# Side-chain swaps in a minibinder against glutaredoxin

The target is a bacterial glutaredoxin.

Target sequence: MSEIRQALEQAIEDNKICLFVKGTKEMPRCGFSASVIEIFKQLDVPFTCVDILADPRLRPELVSISQWPTTPQIFLNGEFIGGGDIIREMFANGELRPMVEQALAS

Starting binder sequence: PPSRKMLQNYLRHFRQFRRQYPGLSKEEALEKFREKYERALRADGYTADDFDFDEIEEFLARQ

Predicted complex (target, then binder):
């Protein structure tokens, strides 16, 4: 197992809410990443952002783990929930908050 | 060939995509969906050979 894959799997396992985004929580580098970060800020819960632009090896390994080719990618309690489109839809429908609260309680 | 997990992920995302465009036929929605993800992949440095969209599109069309 590569060092990059091990680091990604550790981040996914160690953080109940783990967002893989372009840029940082404070300085997102694309609109899709910014929109997902803003959603989780509005939920007012602790969450971790991993900047996939920090190392070009990160994205290929992340894609291998999630089997999803684009960013952002959202993991709750170690499970890939979806990309930005799904998160935005779930937030708009009121579905995201209970799912996030359930993940934090487990 | 795309994995079962990858096909399931695309199906979930395609169903969400269709809710954003309720006036499009399934065929029109598939065309726009393919364009969206091909563009995202190219922006990330992938080439046409790096994604298996013909098989994914055929799978989605049967759903």
């Amino acid at each position: 197992m590569s060092e990059i894959r091990q680091a990604l799997e550790q981040a996914i396992e160690d953080n109940k809410i783990c967002l893989f985004v372009k840029g940082t929580k404070e300085m997102p580098r694309c609109g899709f990443s910014a929109s997902v970060i803003e959603i989780f800020k509005q939920l007012d819960v602790p969450f971790t952002c991993v900047d996939i632009l920090a190392d070009p090896r990160l994205r290929p390994e992340l894609v291998s783990i999630s089997q999803w080719p684009t960013t952002p990618q959202i993991f709750l309690n170690g499970e890939f929930i979806g990309g930005g489109d799904i998160i935005r839809e779930m937030f708009a429908n009121g579905e995201l908050r209970p799912m996030v609260e359930q993940a934090l309680a487990s | 060939p795309p994995s079962r997990k990858m096909l399931q992920n695309y199906l979930r995302h395609f169903r969400q995509f269709r809710r954003q465009y309720p006036g499009l036929s399934k065929e029109e929605a598939l065309e726009k969906f393919r364009e969206k993800y091909e563009r995202a992949l190219r922006a990330d440095g992938y080439t046409a050979d790096d994604f298996d969209f013909d098989e994914i599109e055929e799978f989605l069309a049967r759903q």

Every structure here is predicted, and every statement about binding is inferred from those structures, with nothing measured.

## Step 1: Y46→V

Binder loop residue Y46 becomes a smaller valine. Its contacts are unknown, as the starting design has no reliable placement on the target. The variant ranks about the same. Its placement is just as uncertain, and the starting design stays.

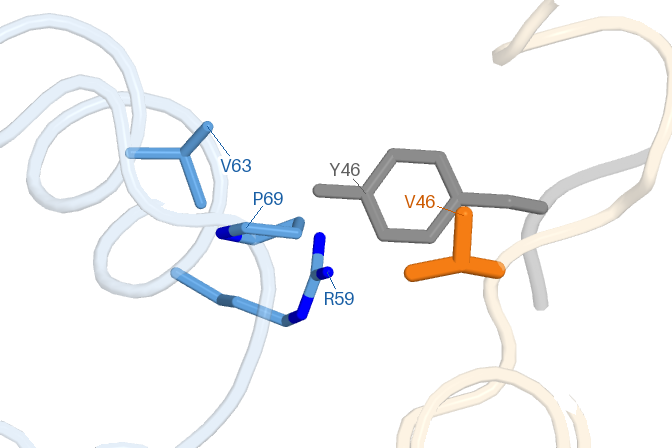
Y46→V near target R59, V63 and P69, with the old side chain in gray, the new one in orange and target residues in blue. In every panel, a dashed line is a polar contact in that particular model; the text goes by what most predictions agree on, which may be fewer bonds.

## Step 2: S3→L and D44→E

Loop residue S3 becomes leucine and D44 in helix 2 becomes glutamate; neither has contacts that can be assigned. The pair ranks worse and is dropped. There is still no dependable interface to explain why.

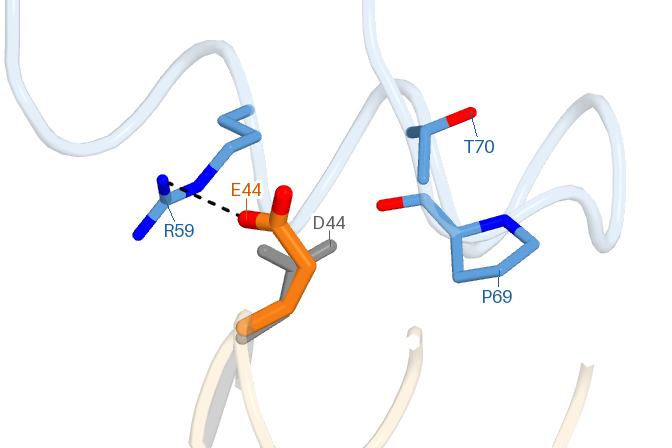
D44→E, with the two designs superimposed, near target R59, P69 and T70.

## Step 3: Y10→F

Y10 in helix 1, also without known partners, loses its hydroxyl. Predicted binding is far stronger, making this the best design so far. The binder now has a defined position, with F10 against target W68 and P69. A plain ring probably suits this nonpolar patch because it avoids burying a polar hydroxyl.

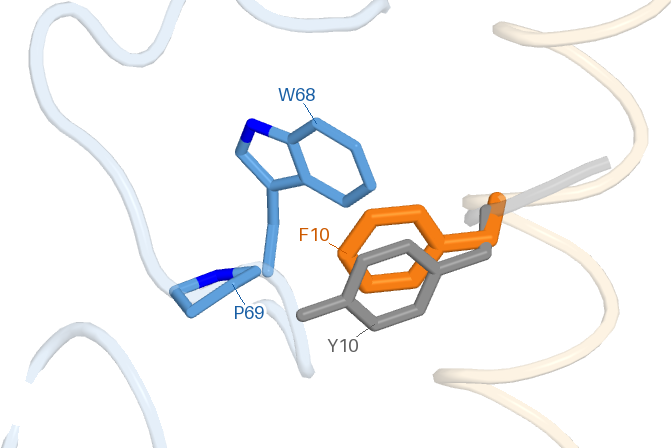
Y10→F beside target W68 and P69.

## Step 4: F10→D and R12→I

In helix 1, F10 rests on target W68 and P69, and R12 hydrogen-bonds to the backbone of target I81. With aspartate and isoleucine in their places, the design ranks far worse. It no longer docks reliably. A charge on the nonpolar patch is a likely cause, though removing arginine's hydrogen bond may contribute.

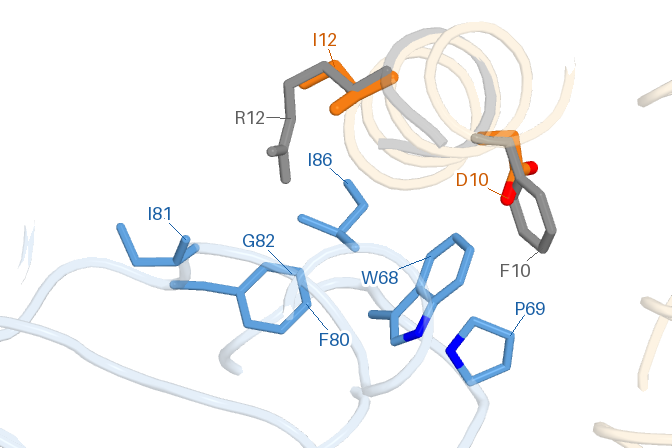
F10→D and R12→I, with the designs superimposed, near target W68, P69, I81 and I86.

## Step 5: N9→S and F17→P

N9 in helix 1 hydrogen-bonds to the target backbone at S66 and Q67 and lies against target W68 and F80. F17, along the same helix, only grazes target E89. The predicted effect of swapping both is strongly negative. The binder's placement becomes uncertain: serine may be too short for those bonds, and proline may break the helix.

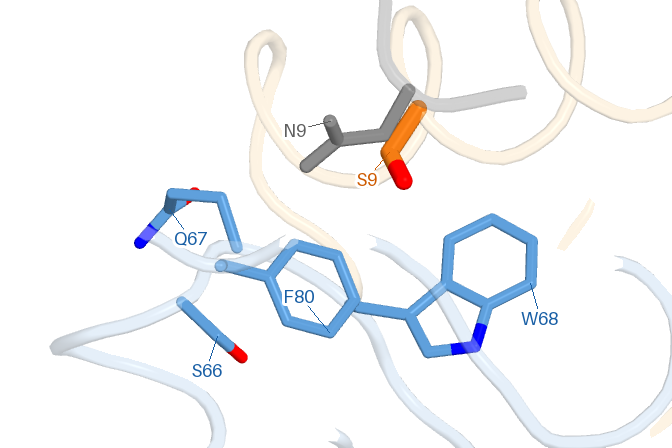
N9→S, with the designs superimposed, near target S66, Q67, W68 and F80.

## Step 6: Q16→A and K36→Y

Q16 in helix 1 touches target I86 and E89, while K36 in helix 2 forms a salt bridge with target D85. With alanine and tyrosine there, the design is predicted to bind more tightly, and both swaps are kept. A16 retains both neighbours, and binder Y36 and A40 now meet target F32. Covering that ring may outweigh the lost salt bridge, but neither swap is tested alone.

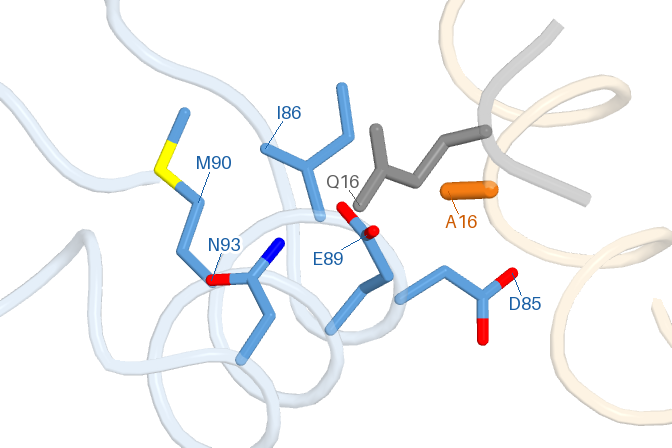
Q16→A near target D85, I86 and E89.

## Step 7: Q20→N and L41→K

Q20 in helix 1 brushes target E89, and L41 in helix 2 sits on target P69 and T70. Swapping both makes predicted binding far weaker. N20 still brushes E89, but K41 has no stable partner and binder A16 leaves target I86. New contacts from binder Y36, A43 and D44 do not compensate. Losing leucine's nonpolar packing is the likeliest cost.

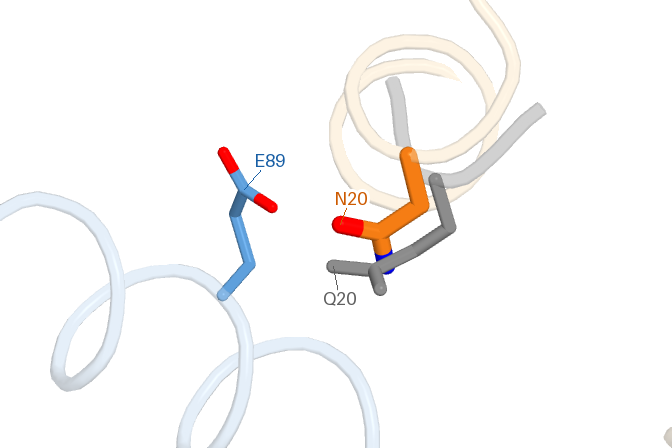
Q20→N beside target E89.

## Step 8: P1→G and Q20→K

The binder's first residue, P1, has no lasting target contact and becomes glycine, while Q20, just touching target E89, becomes lysine. Predicted binding is essentially unchanged, so neither swap is kept. K20 sits near the like-charged target R88, and binder A16 and A40 lose their packing. These changes look unfavorable and do not explain the tie.

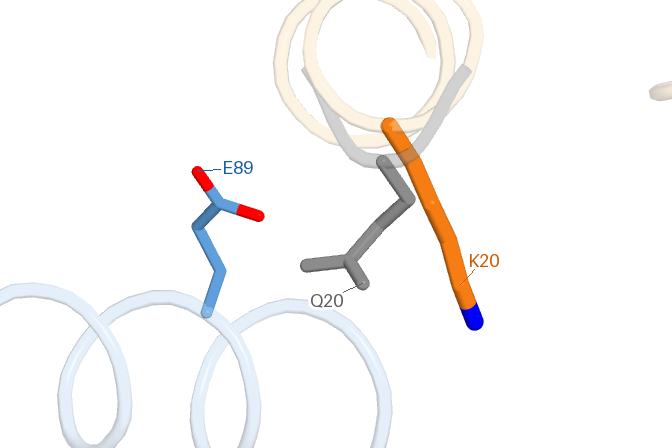
Q20→K beside target E89.

## Step 9: A40→L and D52→G

A40 in helix 2 touches target F32, while loop residue D52 has no consistent partner. With leucine and glycine there, the design ranks about level and is set aside. L40 reaches target F32 and T70, but binder A16 loses its packing and Y36 leaves target F32. Gains and losses may cancel.

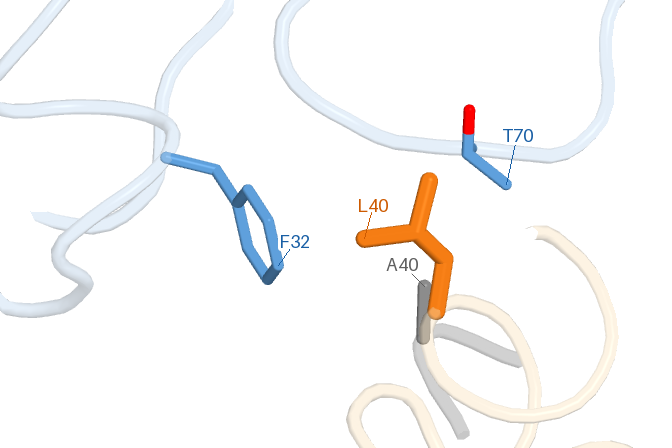
A40→L beside target F32 and T70.

## Step 10: A40→L

The same swap at A40, next to target F32, now comes alone. Its predicted effect is neutral, and alanine stays. L40 again adds target T70, and binder Y36 gains packing and a hydrogen bond with target D85. Extra contacts need not improve a prediction; alanine may already cover enough of this spot.

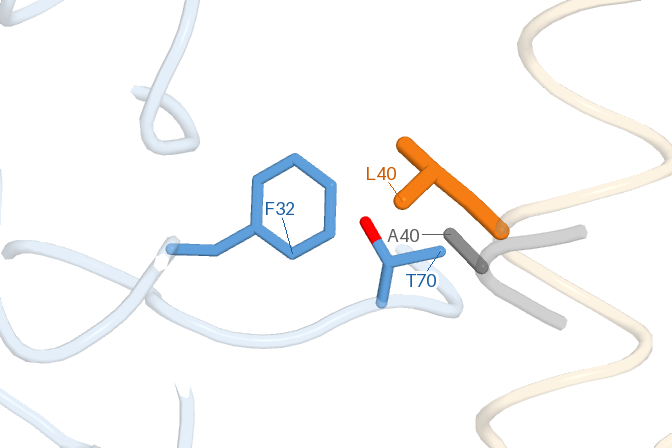
A40→L with target F32 and T70.

## Step 11: H13→F and A40→M

H13 in helix 1 nestles against target W68, G82 and I86 and hydrogen-bonds to the backbone of target G83. A40 touches target F32. The double swap is predicted to bind far more weakly.

F13 keeps the packing and adds target F80, but its ring cannot make the hydrogen bond. Binder R12 and A16 lose packing, while D44 gains contacts. M40 touches the same residues as the tolerated leucine, so losing histidine is the more probable cause.

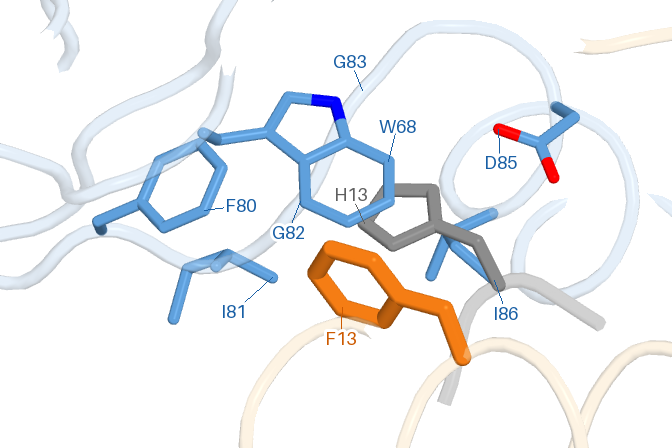
H13→F among target W68, F80, G82, G83 and I86.

## Step 12: M6→S and Y46→F

M6 in helix 1 lies against target Q67. Y46 rests on target P69 and hydrogen-bonds to its backbone. Trimming both side chains gives a design that ranks far worse. S6 hardly reaches Q67, and F46, lacking the hydroxyl, moves to target V63. Either loss could be responsible.

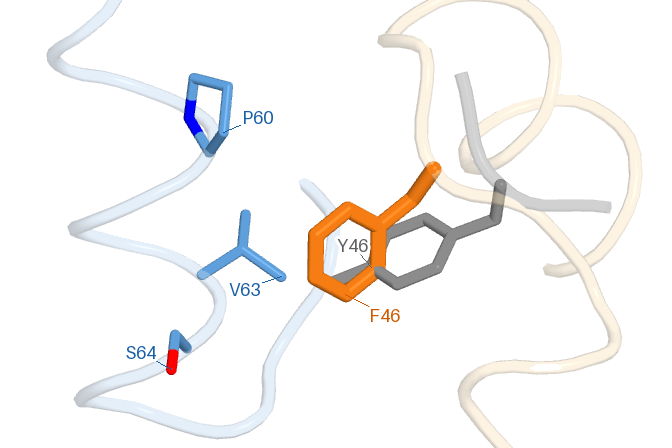
Y46→F, with the designs superimposed, near target P60, V63 and S64.

## Step 13: K5→G

K5 in helix 1, which leans on target Q67, becomes glycine. Predicted binding is weaker. G5 keeps only a glancing contact, although binder M6 and D44 gain packing on target P69 and T70, respectively. The missing side chain and glycine's tendency to loosen helices are both plausible reasons.

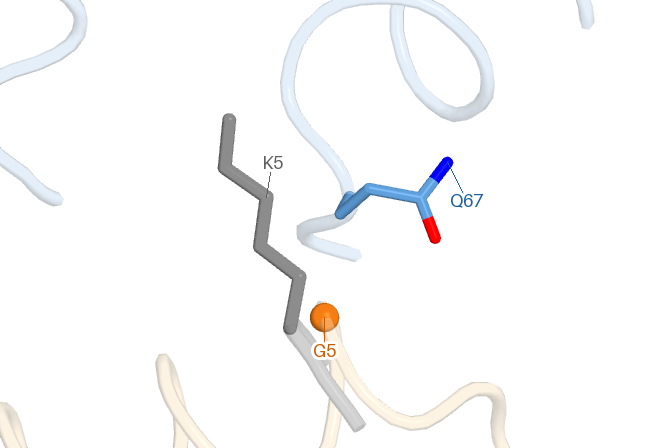
K5→G beside target Q67.

## Step 14: Y46→F and F51→R

Both binder loop residues press against target P69, with Y46 also bonded to its backbone. The predicted effect of the pair is negative. F46 now lies on target R59, R51 finds no steady partner, and binder Y37 loses its packing on target W68 and its bond to target D85. Both designs carrying F46 lose ground, which suggests that the hydroxyl matters, though neither isolates it.

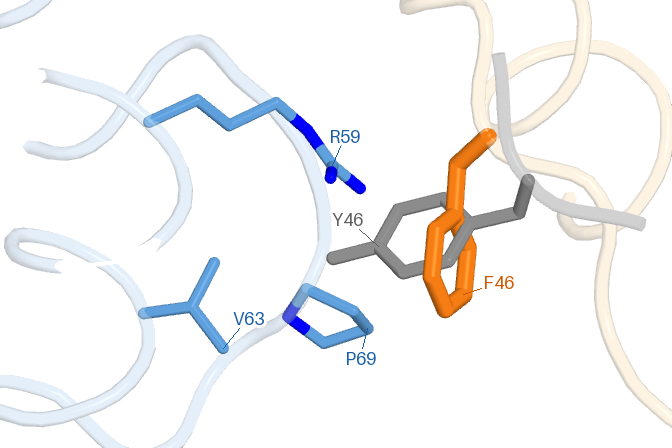
Y46→F near target R59, V63 and P69.

## Step 15: A40→S

A40, against target F32, gains a hydroxyl. The design ranks about the same, and alanine is retained. S40 only skims target F32 and T70. With both serine and leucine tolerated, close packing here seems to matter little.

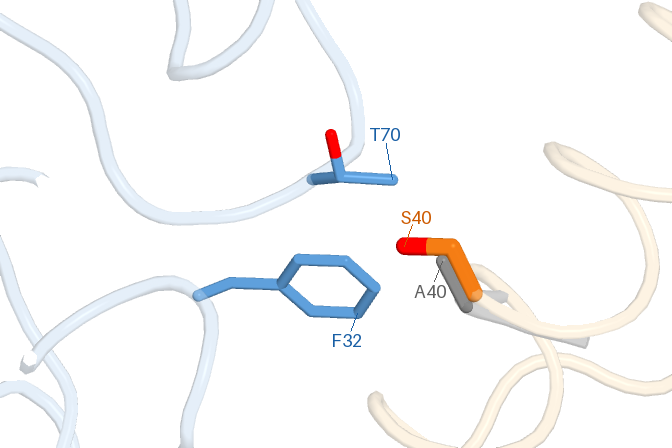
A40→S beside target F32 and T70.

## Step 16: R12→S and A16→K

R12 bonds to the backbone of target I81 and touches target I86, while A16 lies against target I86 and E89. With serine and lysine there, the binder is predicted to bind more weakly. S12 loses touch with the target, K16 keeps only I86, and binder H13 leaves target G82. Gains elsewhere, including a salt bridge from binder R19 to target E95, apparently cannot offset these losses.

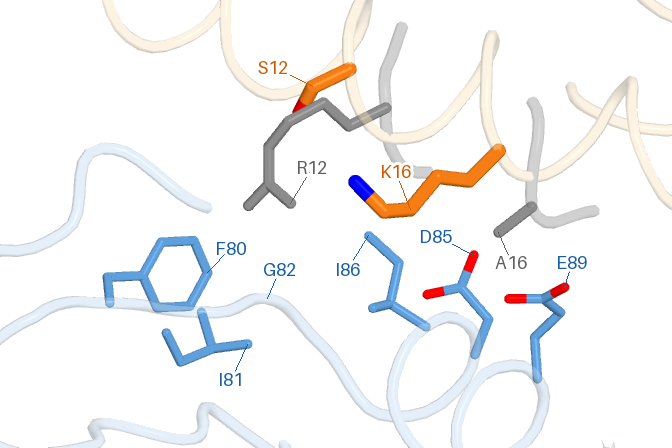
R12→S and A16→K near target I81, I86 and E89.

## Step 17: Y37→M and A43→D

In helix 2, Y37 contacts target W68 and D85, hydrogen-bonding to the latter, and A43 just reaches target K22. The double swap ranks far better and becomes the best design so far.

D43 forms a salt bridge and a backbone hydrogen bond with target K22 and settles against target C30 and F32. M37 keeps target W68. Binder Y36 gains packing on target D85 and a hydrogen bond to target R88, and binder A40 reaches target T70. The new charge pair is an appealing explanation, but the slimmer methionine may also help the helix fit.

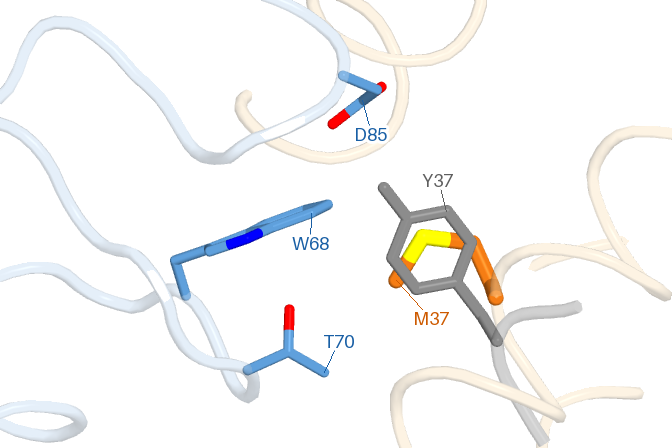
Y37→M near target W68, T70 and D85.

## Step 18: R12→M and F33→Y

R12 still holds the backbone of target I81 and touches target I86, while F33 in helix 2 grazes target D85. Predicted binding is weaker after both swaps. M12 only brushes I86, and Y33 makes slight contact with target W68. Binder H13 and Y36 gain bonds to target D85 but lose contacts with target G82, G83 and F32. As in step 16, losing arginine's bond may unsettle the neighbouring histidine.

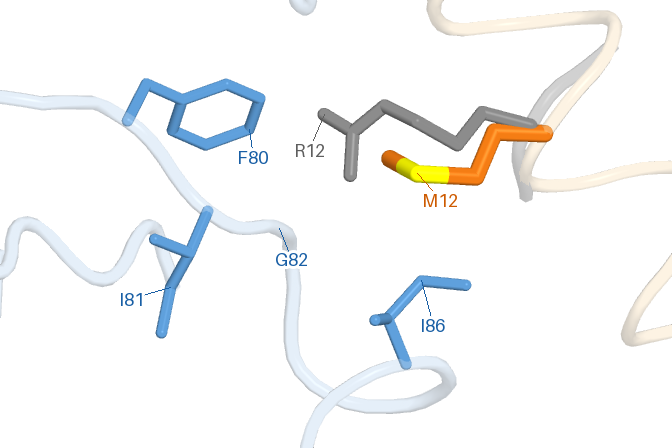
R12→M near target F80, I81, G82 and I86.

## Step 19: D44→N and F51→V

D44 forms a salt bridge with target K22, touches target R59 and T70, and hydrogen-bonds to target T71. F51 covers target P69. Swapping both has a large negative predicted effect. N44 keeps the T70 and T71 contacts and makes a backbone hydrogen bond to R59, but the salt bridge is gone, and V51 falls short of the target. The lost charge, the lost ring or both may account for it.

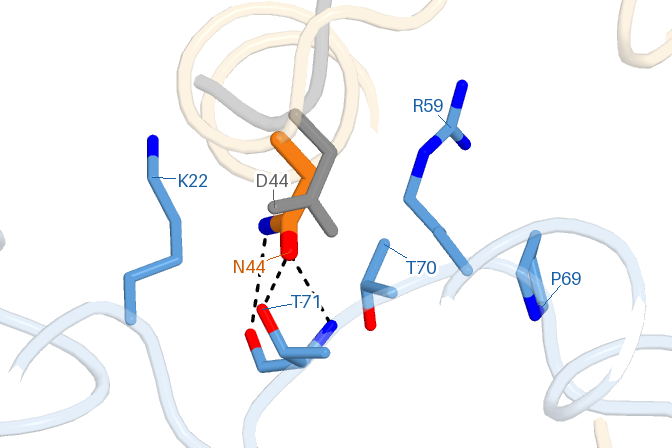
D44→N near target K22, R59, T70 and T71.

## The final design

The best design overall comes from step 17 and carries Y10→F, Q16→A, K36→Y, Y37→M and A43→D. It ranks far better than the start, and its interface is predicted with confidence.

Final binder sequence: PPSRKMLQNFLRHFRAFRRQYPGLSKEEALEKFREYMERALRDDGYTADDFDFDEIEEFLARQ

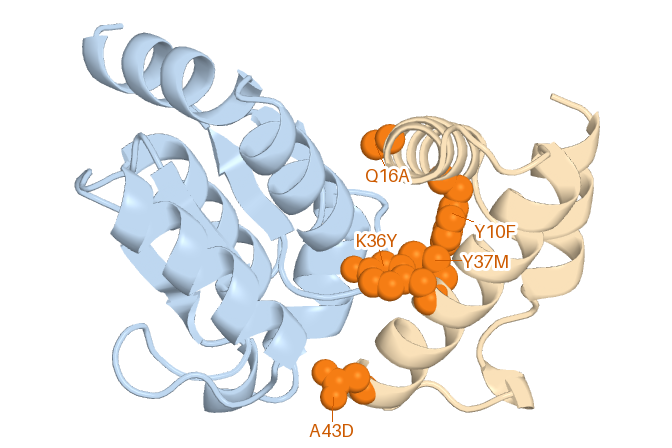
The final complex, with the target in pale blue, the binder in pale orange and side chains that differ from the start as orange spheres.

## What this target wants from a binder

The predictions favor nonpolar cover for target W68, P69 and T70, supplied by binder F10, M37, L41 and F51. Phenylalanine at position 10 is the clearest lesson, as the only gain traced to a single swap.

Around that core, they favor side chains that hydrogen-bond to the target backbone: binder N9 to S66 and Q67, R12 to I81, H13 to G83, and Y46 to P69. They also favor aspartates at binder positions 43 and 44 facing target K22, tyrosine at 36 against target F32, and long side chains at 5 and 6 beside target Q67. Most of this evidence comes from paired swaps, so individual contributions remain uncertain.

Binder position 40 accepts alanine, serine or leucine. The predictions argue against putting charges at positions 10, 41 or 51, trading backbone hydrogen bonds for nonpolar bulk, and placing glycine at 5 or proline at 17 in helix 1.